The target is the DUF2511 domain-containing protein from Pseudomonadota, and the binder is a minibinder of 66 residues.

Target sequence: MSTKRFCISFLVCLLSACGAAGTEVSSDQFGKRWPFTVQKGIVDCKPPQSAIFITNGKSYQLNGSAMSAGYPPIDPIWRDNPEIPGTKISLGEMIRLAREHCRK

Starting binder sequence: DEDIDEDIIEDIEDMIWSLIKGSGKDPELAEKAAKKMIKEFAKDNPKAVDVAKELFKKFIKIIEKN

Predicted structure:
């Protein structure tokens, strides 16, 4: 066995990571409806009703329940709405996706 | 109010929270943003649209009085 022709490349088969809780979301998926200044993250829900967005090792509040639970404010990563200057892009779709993880 | 699931009412309350926070508590900006949020909400919740409109109007009026 002088050659190192090792099983032809099964190394690619191990790319999938086991699932983290929540739903992975990204700017590419949502386009203009994407409300965050970062490109991706995970929306999740901590019982009973705390909607959060997880990115860069931080869990940001998406609703009042998460704010009361002490999650950091979304404001630093919340996009401005170009159609209505002075407002932010709606969090509604992200909140709805997050809250599904507290619904059974 | 008759067949509106409590989960949907909580979703509306969350939308109002985010609306008020995202508009800087300016009632004219909040009203413009609310129309857009309610339009998106209506796609998945056609029976709850009237409740959502009523709750948004109530909270925007509270902002106007302050």
């Amino acid at each position: 066995m002088s050659t190192k022709r090792f099983c032809i490349s099964f190394l690619v088969c191990l790319l999938s990571a086991c699932g983290a809780a929540g739903t992975e979301v990204s700017s590419d998926q949502f386009g203009k409806r994407w409300p965050f200044t970062v490109q991706k993250g995970i929306v999740d829900c901590k019982p009973p009703q705390s909607a959060i967005f997880i990115t860069n090792g931080k869990s940001y509040q998406l609703n009042g329940s998460a704010m009361s639970a002490g999650y950091p404010p979304i404001d630093p990563i919340w996009r401005d709405n170009p159609e209505i200057p002075g407002t932010k892009i709606s969090l509604g779709e992200m909140i709805r996706l997050a809250r599904e993880h507290c619904r059974k | 109010d008759e067949d509106i699931d409590e989960d949907i009412i909580e979703d509306i309350e969350d939308m109002i929270w985010s609306l008020i926070k995202g508009s800087g508590k300016d009632p004219e900006l909040a009203e413009k943003a609310a129309k857009k949020m309610i339009k998106e909400f209506a796609k998945d919740n056609p029976k709850a649209v009237d409740v959502a409109k009523e709750l948004f109007k109530k909270f925007i009026k509270i902002i106007e009085k302050n």

Both the structures and the binding effects discussed here are computed, by modelling each interface and scoring it; none is measured.

The first variant carries the mutation S18A, in helix 1 of the binder. It is predicted to bind more tightly than the starting design, and it becomes the template for what follows. Ser18 lies against Leu91 of the target, and Ala18 keeps that contact. A likely reason for the gain is that a small nonpolar side chain suits a leucine better than a hydroxyl does. The surroundings also change: binder Lys21 gains a hydrogen bond to target Gln61, while binder Trp17 loses its contact with target Leu62 and binder Asp11 comes near the like-charged Glu100 of the target.

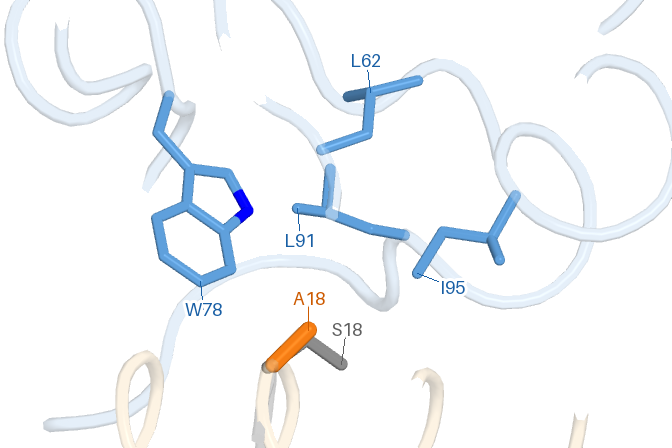
Close-up of S18A, with the old side chain in gray, the new one in orange and target residues Leu62, Trp78, Leu91 and Ile95 in blue. These views use one predicted model apiece and draw its polar contacts as dashes; the discussion ignores those that don't recur across predictions.

The next variant carries G22S, near the end of helix 1. It is predicted to bind more weakly than the template, which therefore stays unchanged. Gly22 pairs with target Lys88 through a hydrogen bond between the two backbones. Ser22 keeps this bond and adds contacts with Trp78 and Lys88, so the local picture alone does not account for the loss. Farther along the helix, however, binder Asp7 gives up both its salt bridge and its backbone hydrogen bond to target Arg103, which may contribute.

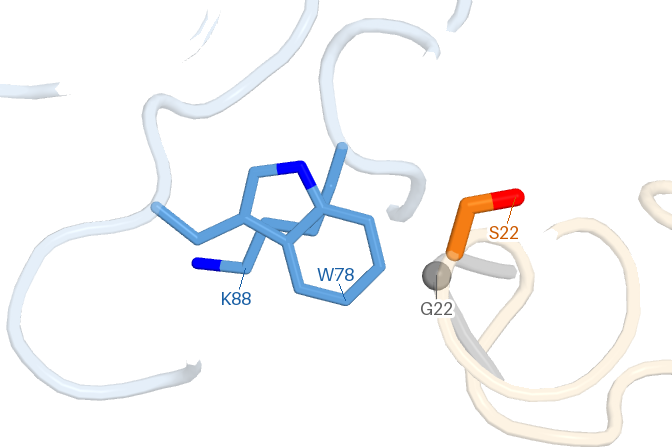
Close-up of G22S, with target residues Trp78 and Lys88.

K32E replaces a lysine in helix 2 with an acid. The variant is computed to be neutral, and the mutation is not carried forward. Lys32 rests against target Ile84, and Glu32 does the same. Since Ile84 is uncharged, the sign of the charge opposite it probably matters little.

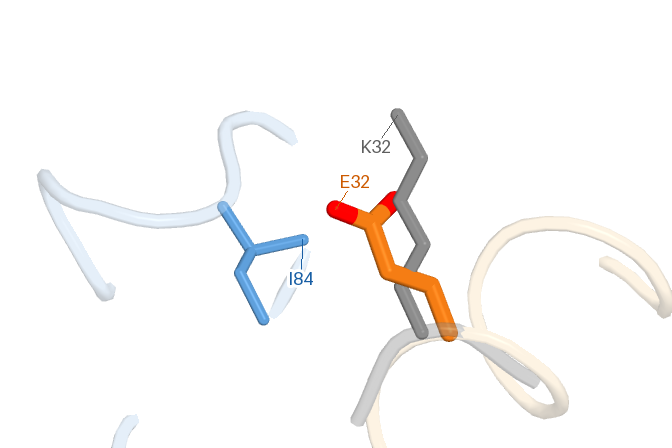
Close-up of K32E, with target residue Ile84.

K25R lies in the loop between helices 1 and 2. The variant is predicted to bind more tightly than the template and replaces it. Neither Lys25 nor Arg25 holds a lasting contact with the target, and both are positively charged. The contacts offer no explanation for this gain.

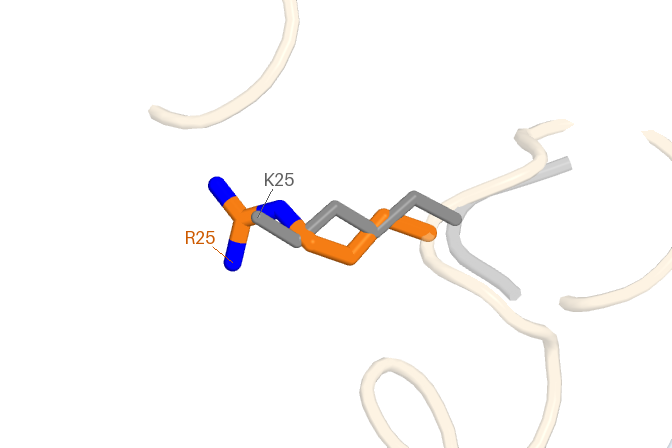
Close-up of K25R, where no target residue is close enough to be drawn.

K36N, in helix 2, exchanges a charged side chain for a shorter, neutral one. Its predicted binding is essentially that of the template, which is retained. Lys36 forms a salt bridge with target Glu83; Asn36 cannot, and has only a marginal contact with Ile84. The modelled interface thus seems to depend little on this salt bridge.

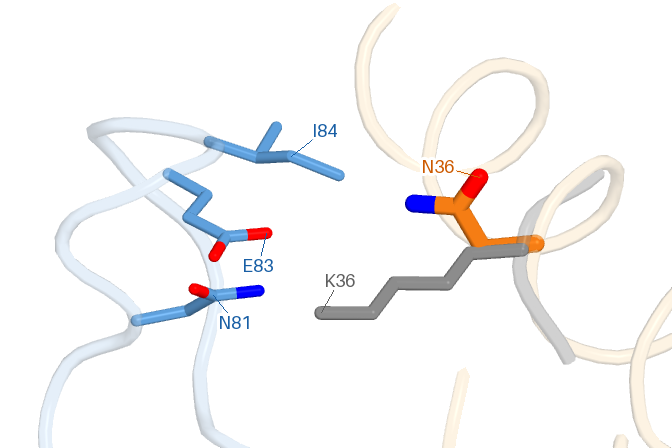
Close-up of K36N, with target residues Asn81, Glu83 and Ile84.

M15L and K21E are made together, both in helix 1. The double variant is computed to be strongly unfavorable, and neither mutation is kept. Met15 touches target Gly92 and Arg96, of which Leu15 retains only Gly92. Lys21 forms a salt bridge with target Asp75, a hydrogen bond to Gln61 and a contact with Trp78; Glu21 keeps only the last. Placing a negative charge near Asp75 is a plausible cause, but the pair does not show which mutation is responsible. Binder Asp7 also loses its salt bridge and backbone hydrogen bond to target Arg103.

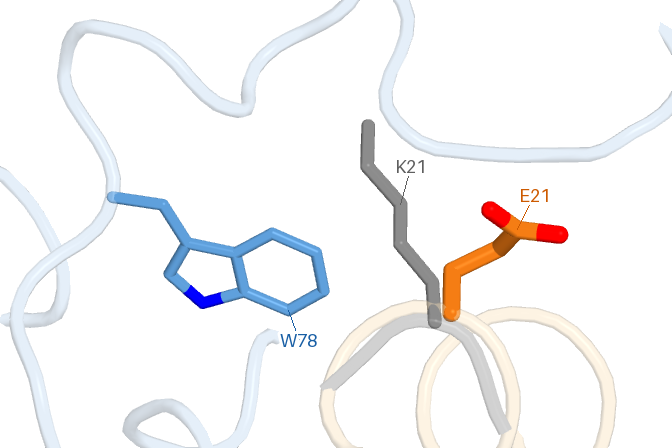
Close-up of K21E, with the old binder laid onto the new pose and target residue Trp78.

L29H falls in helix 2. The variant is predicted to bind far more weakly than the template, which stands. Leu29 packs against Gly86 and Thr87 in a target loop, whereas His29 touches Ile84 and Thr87 and no longer reaches Gly86. The loss suggests that this spot favors a greasy side chain over a more polar ring.

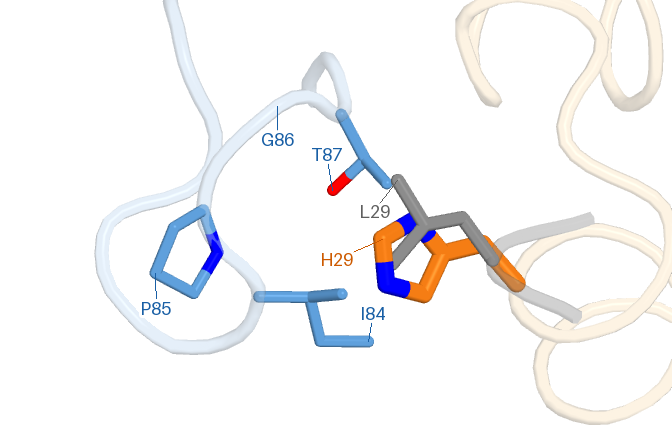
Close-up of L29H, with target residues Ile84, Pro85, Gly86 and Thr87.

D7Y and K21V are combined in the next variant, again in helix 1. It is computed to be strongly unfavorable, and the template remains as it is. Asp7 forms a salt bridge with target Arg103, which Tyr7 cannot replace, although the backbone hydrogen bond and the packing at Arg103 survive. Val21 keeps the contact with Trp78 but loses the salt bridge to Asp75 and the hydrogen bond to Gln61. Removing two charged partners at once may explain the result, though the binder also shifts on the target and the two mutations cannot be judged separately.

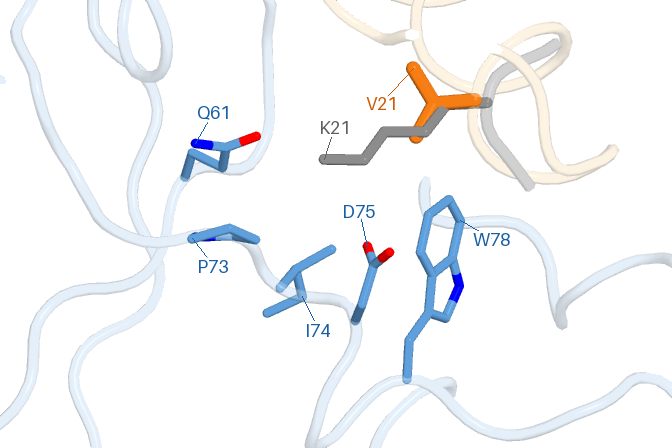
Close-up of K21V, with target residues Gln61, Pro73, Ile74, Asp75 and Trp78.

M37E in helix 2 is paired with I63L in helix 3. Together they are predicted to give tighter binding, and both enter the template. Met37 has no lasting contact with the target, while Glu37 forms a hydrogen bond to target Ser90. Position 63 is away from the target with either side chain. The new polar contact is the only visible reason for the gain, but I63L could contribute through the binder itself, and no variant separates the two.

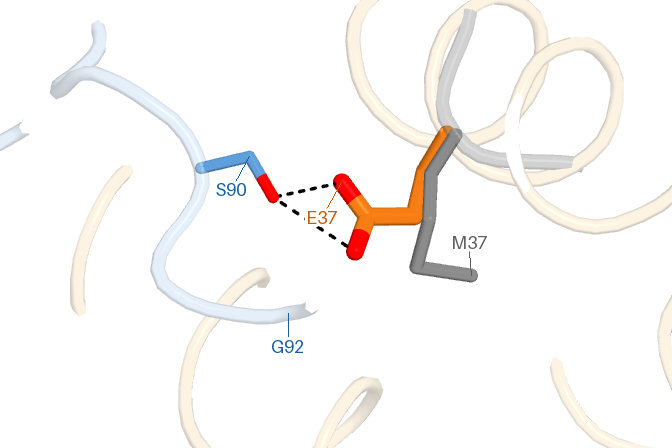
Close-up of M37E, with target residues Ser90 and Gly92.

F41I, also in helix 2, trades an aromatic side chain for a smaller aliphatic one. The variant is computed to be no different from the template, which is kept. Phe41 has only a fleeting contact with target Arg96, and Ile41 has none. With so little contact to begin with, a small effect is unsurprising.

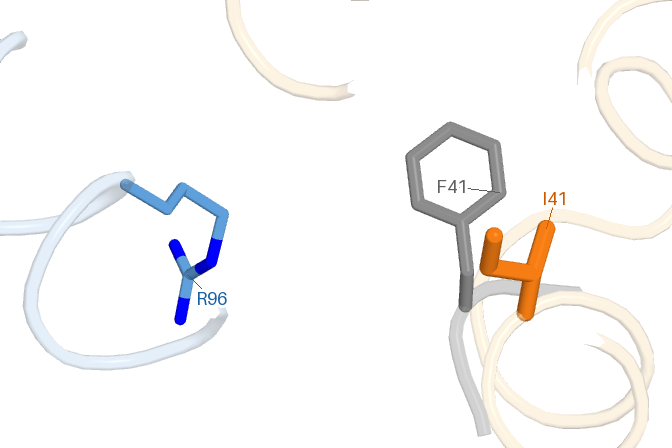
Close-up of F41I, with target residue Arg96.

D11F in helix 1 is made together with K32E in helix 2. The double variant is predicted to bind more tightly than the template, and both mutations are carried forward. Asp11 forms salt bridges with target Arg99 and Arg103; Phe11 gives these up and packs on Ile95, Arg96 and Arg99 instead. Glu32 keeps the contact with Ile84, and K32E was neutral when tried alone on an earlier template, so D11F is the likelier source of the gain. An aromatic ring can pack on both the isoleucine and the arginine side chains, while other binder acids remain nearby to balance the positive charge. The exchange has a cost, as binder Asp7 loses its packing and backbone hydrogen bond at Arg103.

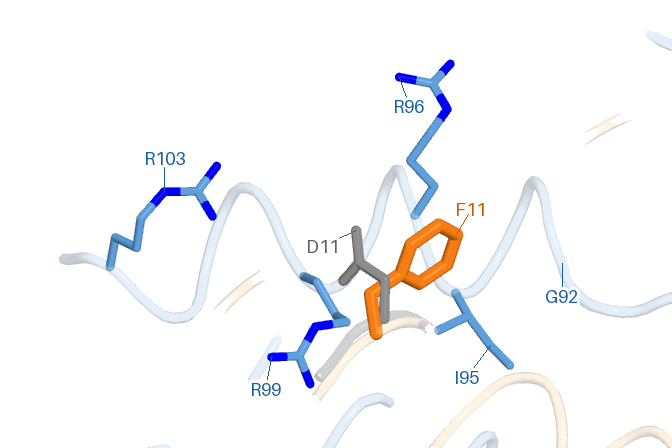
Close-up of D11F, with target residues Gly92, Ile95, Arg96, Arg99 and Arg103.

K21H returns to position 21 in helix 1, this time alone. The variant is predicted to bind about as well as the template, which is not altered. Lys21 bridges to target Asp75 and packs on Trp78; His21 keeps only the packing. The contact with Trp78 may be enough here, provided that the side chain is not negatively charged.

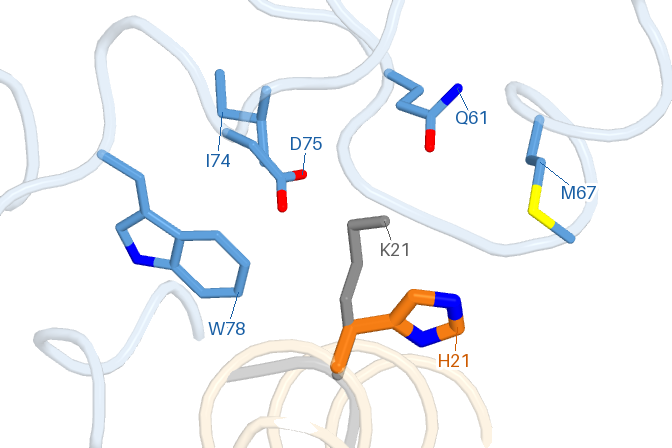
Close-up of K21H, with target residues Gln61, Met67, Ile74, Asp75 and Trp78.

S23E sits at the end of helix 1. The variant is computed to be strongly unfavorable, and Ser23 stays in the template. Ser23 only grazes target Gly86 and Thr87, while the larger Glu23 packs on Thr87. At the same time, neighboring Gly22 loses its backbone hydrogen bond to target Lys88. The bulkier side chain probably disturbs this close approach.

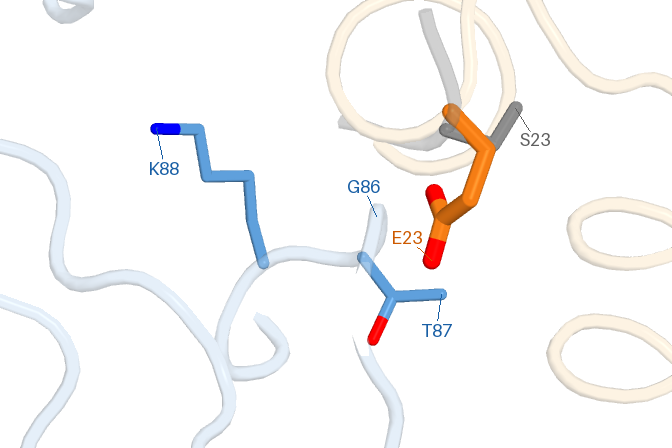
Close-up of S23E, with target residues Gly86, Thr87 and Lys88.

E32D shortens the acid in helix 2 while keeping its charge. The predicted binding does not change appreciably, and the template keeps Glu32. Glu32 packs on target Ile84, whereas the shorter Asp32 makes only slight contact with it. This contact appears to carry little weight.

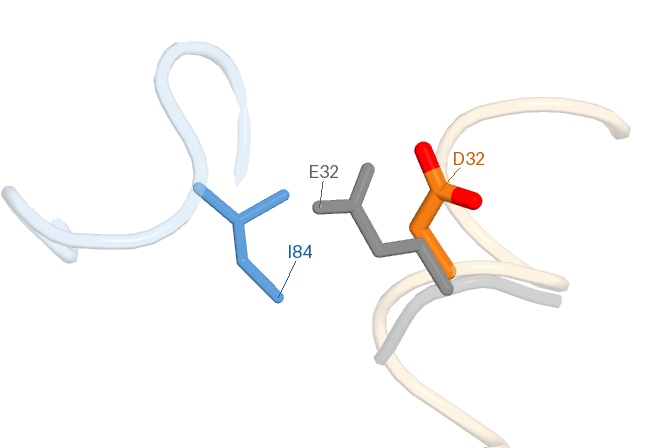
Close-up of E32D, with target residue Ile84.

D26N in the first loop accompanies D44Q in helix 2. The pair is computed to be neutral, and neither mutation is adopted. Position 26 is clear of the target before and after. Asp44 has no lasting contact in the template, and Gln44 gains a hydrogen bond to target Arg96. That bond brings no visible net benefit, perhaps because the negative charge near an arginine is given up for it.

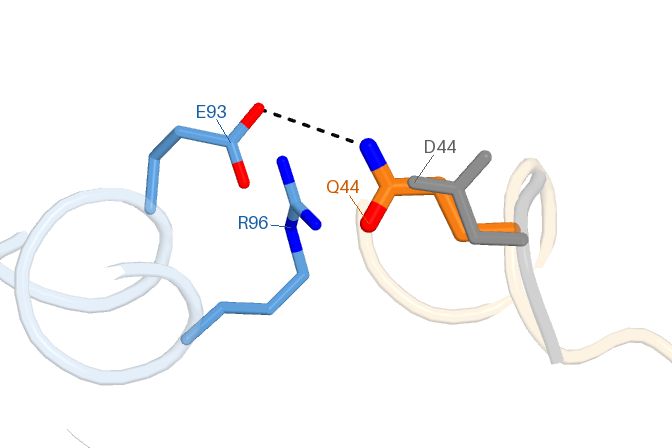
Close-up of D44Q, with target residues Glu93 and Arg96.

K21Q is combined with the same loop mutation, D26N. This variant too is predicted to bind about as well as the template, which is left as it was. Gln21 loses the salt bridge to target Asp75 but still packs on Trp78, as His21 does. A neutral polar side chain therefore seems acceptable at this position.

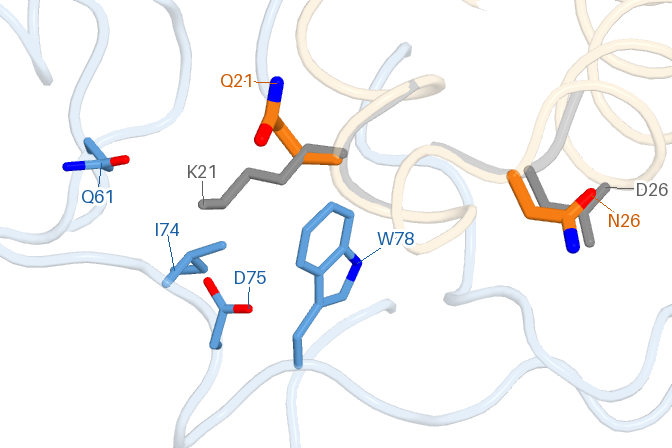
Close-up of K21Q and D26N, with target residues Gln61, Ile74, Asp75 and Trp78.

M15I in helix 1 is joined by E32K, which restores the original lysine in helix 2. The variant is computed to be on a par with the template, and neither mutation is kept. Met15 packs on target Gly92, while Ile15 makes only weak contact with Gly92 and Ile95. Lys32 rests on Ile84 just as Glu32 does. Both changes preserve the general character of the contacts, which fits the small effect.

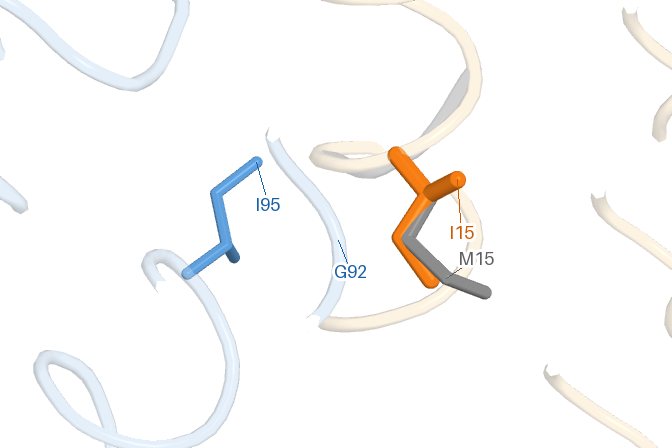
Close-up of M15I, with target residues Gly92 and Ile95.

L29E revisits position 29 in helix 2. The variant is predicted to bind far more weakly than the template, which is retained. Leu29 packs on target Gly86 and Thr87; Glu29 has only slight contact with Ile84 and Thr87. Two neighboring contacts disappear as well, that of binder Glu32 with Ile84 and the salt bridge of binder Lys36 with Glu83. A charged side chain is probably a poor substitute for leucine at this packed spot.

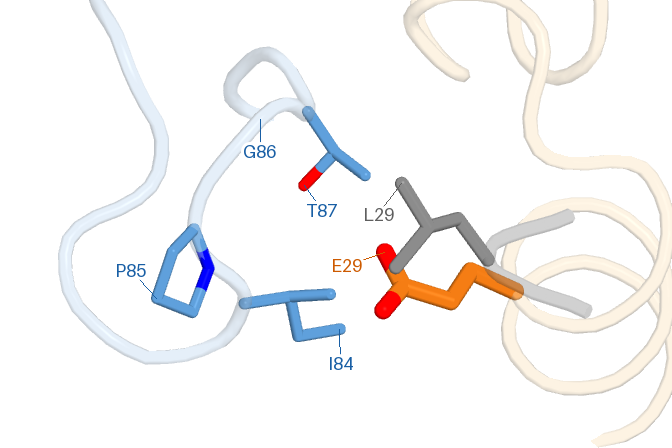
Close-up of L29E, with target residues Ile84, Pro85, Gly86 and Thr87.

The best design overall is thus the template that carries S18A, K25R, M37E, I63L, D11F and K32E. It is predicted to bind far more tightly than the starting design, through an interface that is modelled with confidence.

Final binder sequence: DEDIDEDIIEFIEDMIWALIKGSGRDPELAEEAAKKEIKEFAKDNPKAVDVAKELFKKFIKILEKN

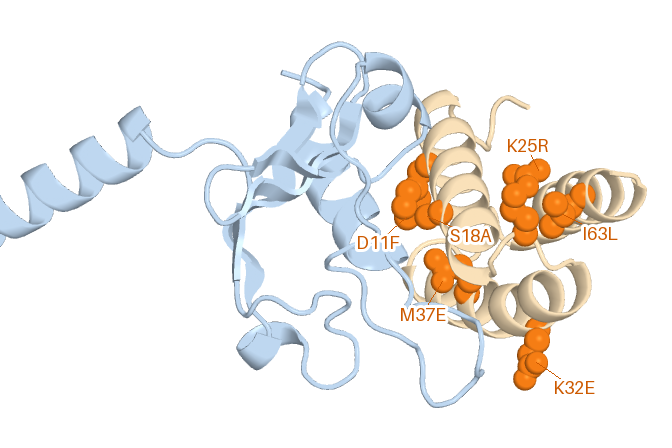
The whole final complex, with the target in pale blue, the binder in pale orange and the side chains that differ from the start as orange spheres.

Taken together, the predictions favor a binder that meets this target with two kinds of surface. Along helix 1, acids at positions 7, 10 and 14 face the positively charged Arg99 and Arg103, and a phenylalanine at position 11 packs among them on Ile95, Arg96 and Arg99. The benefit of that phenylalanine is inferred from a double variant. Trp17 packs on Gln61 to Gly64 and on Met67, but is never varied, so its importance is untested. Position 18 favors a small nonpolar side chain against Leu91, and position 15 appears to tolerate isoleucine in place of methionine.

The end of helix 1 calls for small residues: glycine at position 22 and serine at position 23 are both preferred to the larger side chains tried. At position 21, lysine, histidine and glutamine are predicted to serve about equally well against Trp78. Glutamate and valine there appear only in strongly unfavorable double variants, so they are best avoided, though their own share of the loss is unknown.

In helix 2, Leu29 is the clearest requirement, since both a histidine and a glutamate in its place are computed to be strongly unfavorable. Glutamate at position 37 is a reasonable choice for reaching Ser90, with the doubt that it was tested only alongside I63L. Positions 32, 36 and 41 tolerate the changes tried, and are better places for adjusting other properties of the binder than for seeking affinity. Arginine at position 25 is favored too, but for reasons the contacts do not reveal.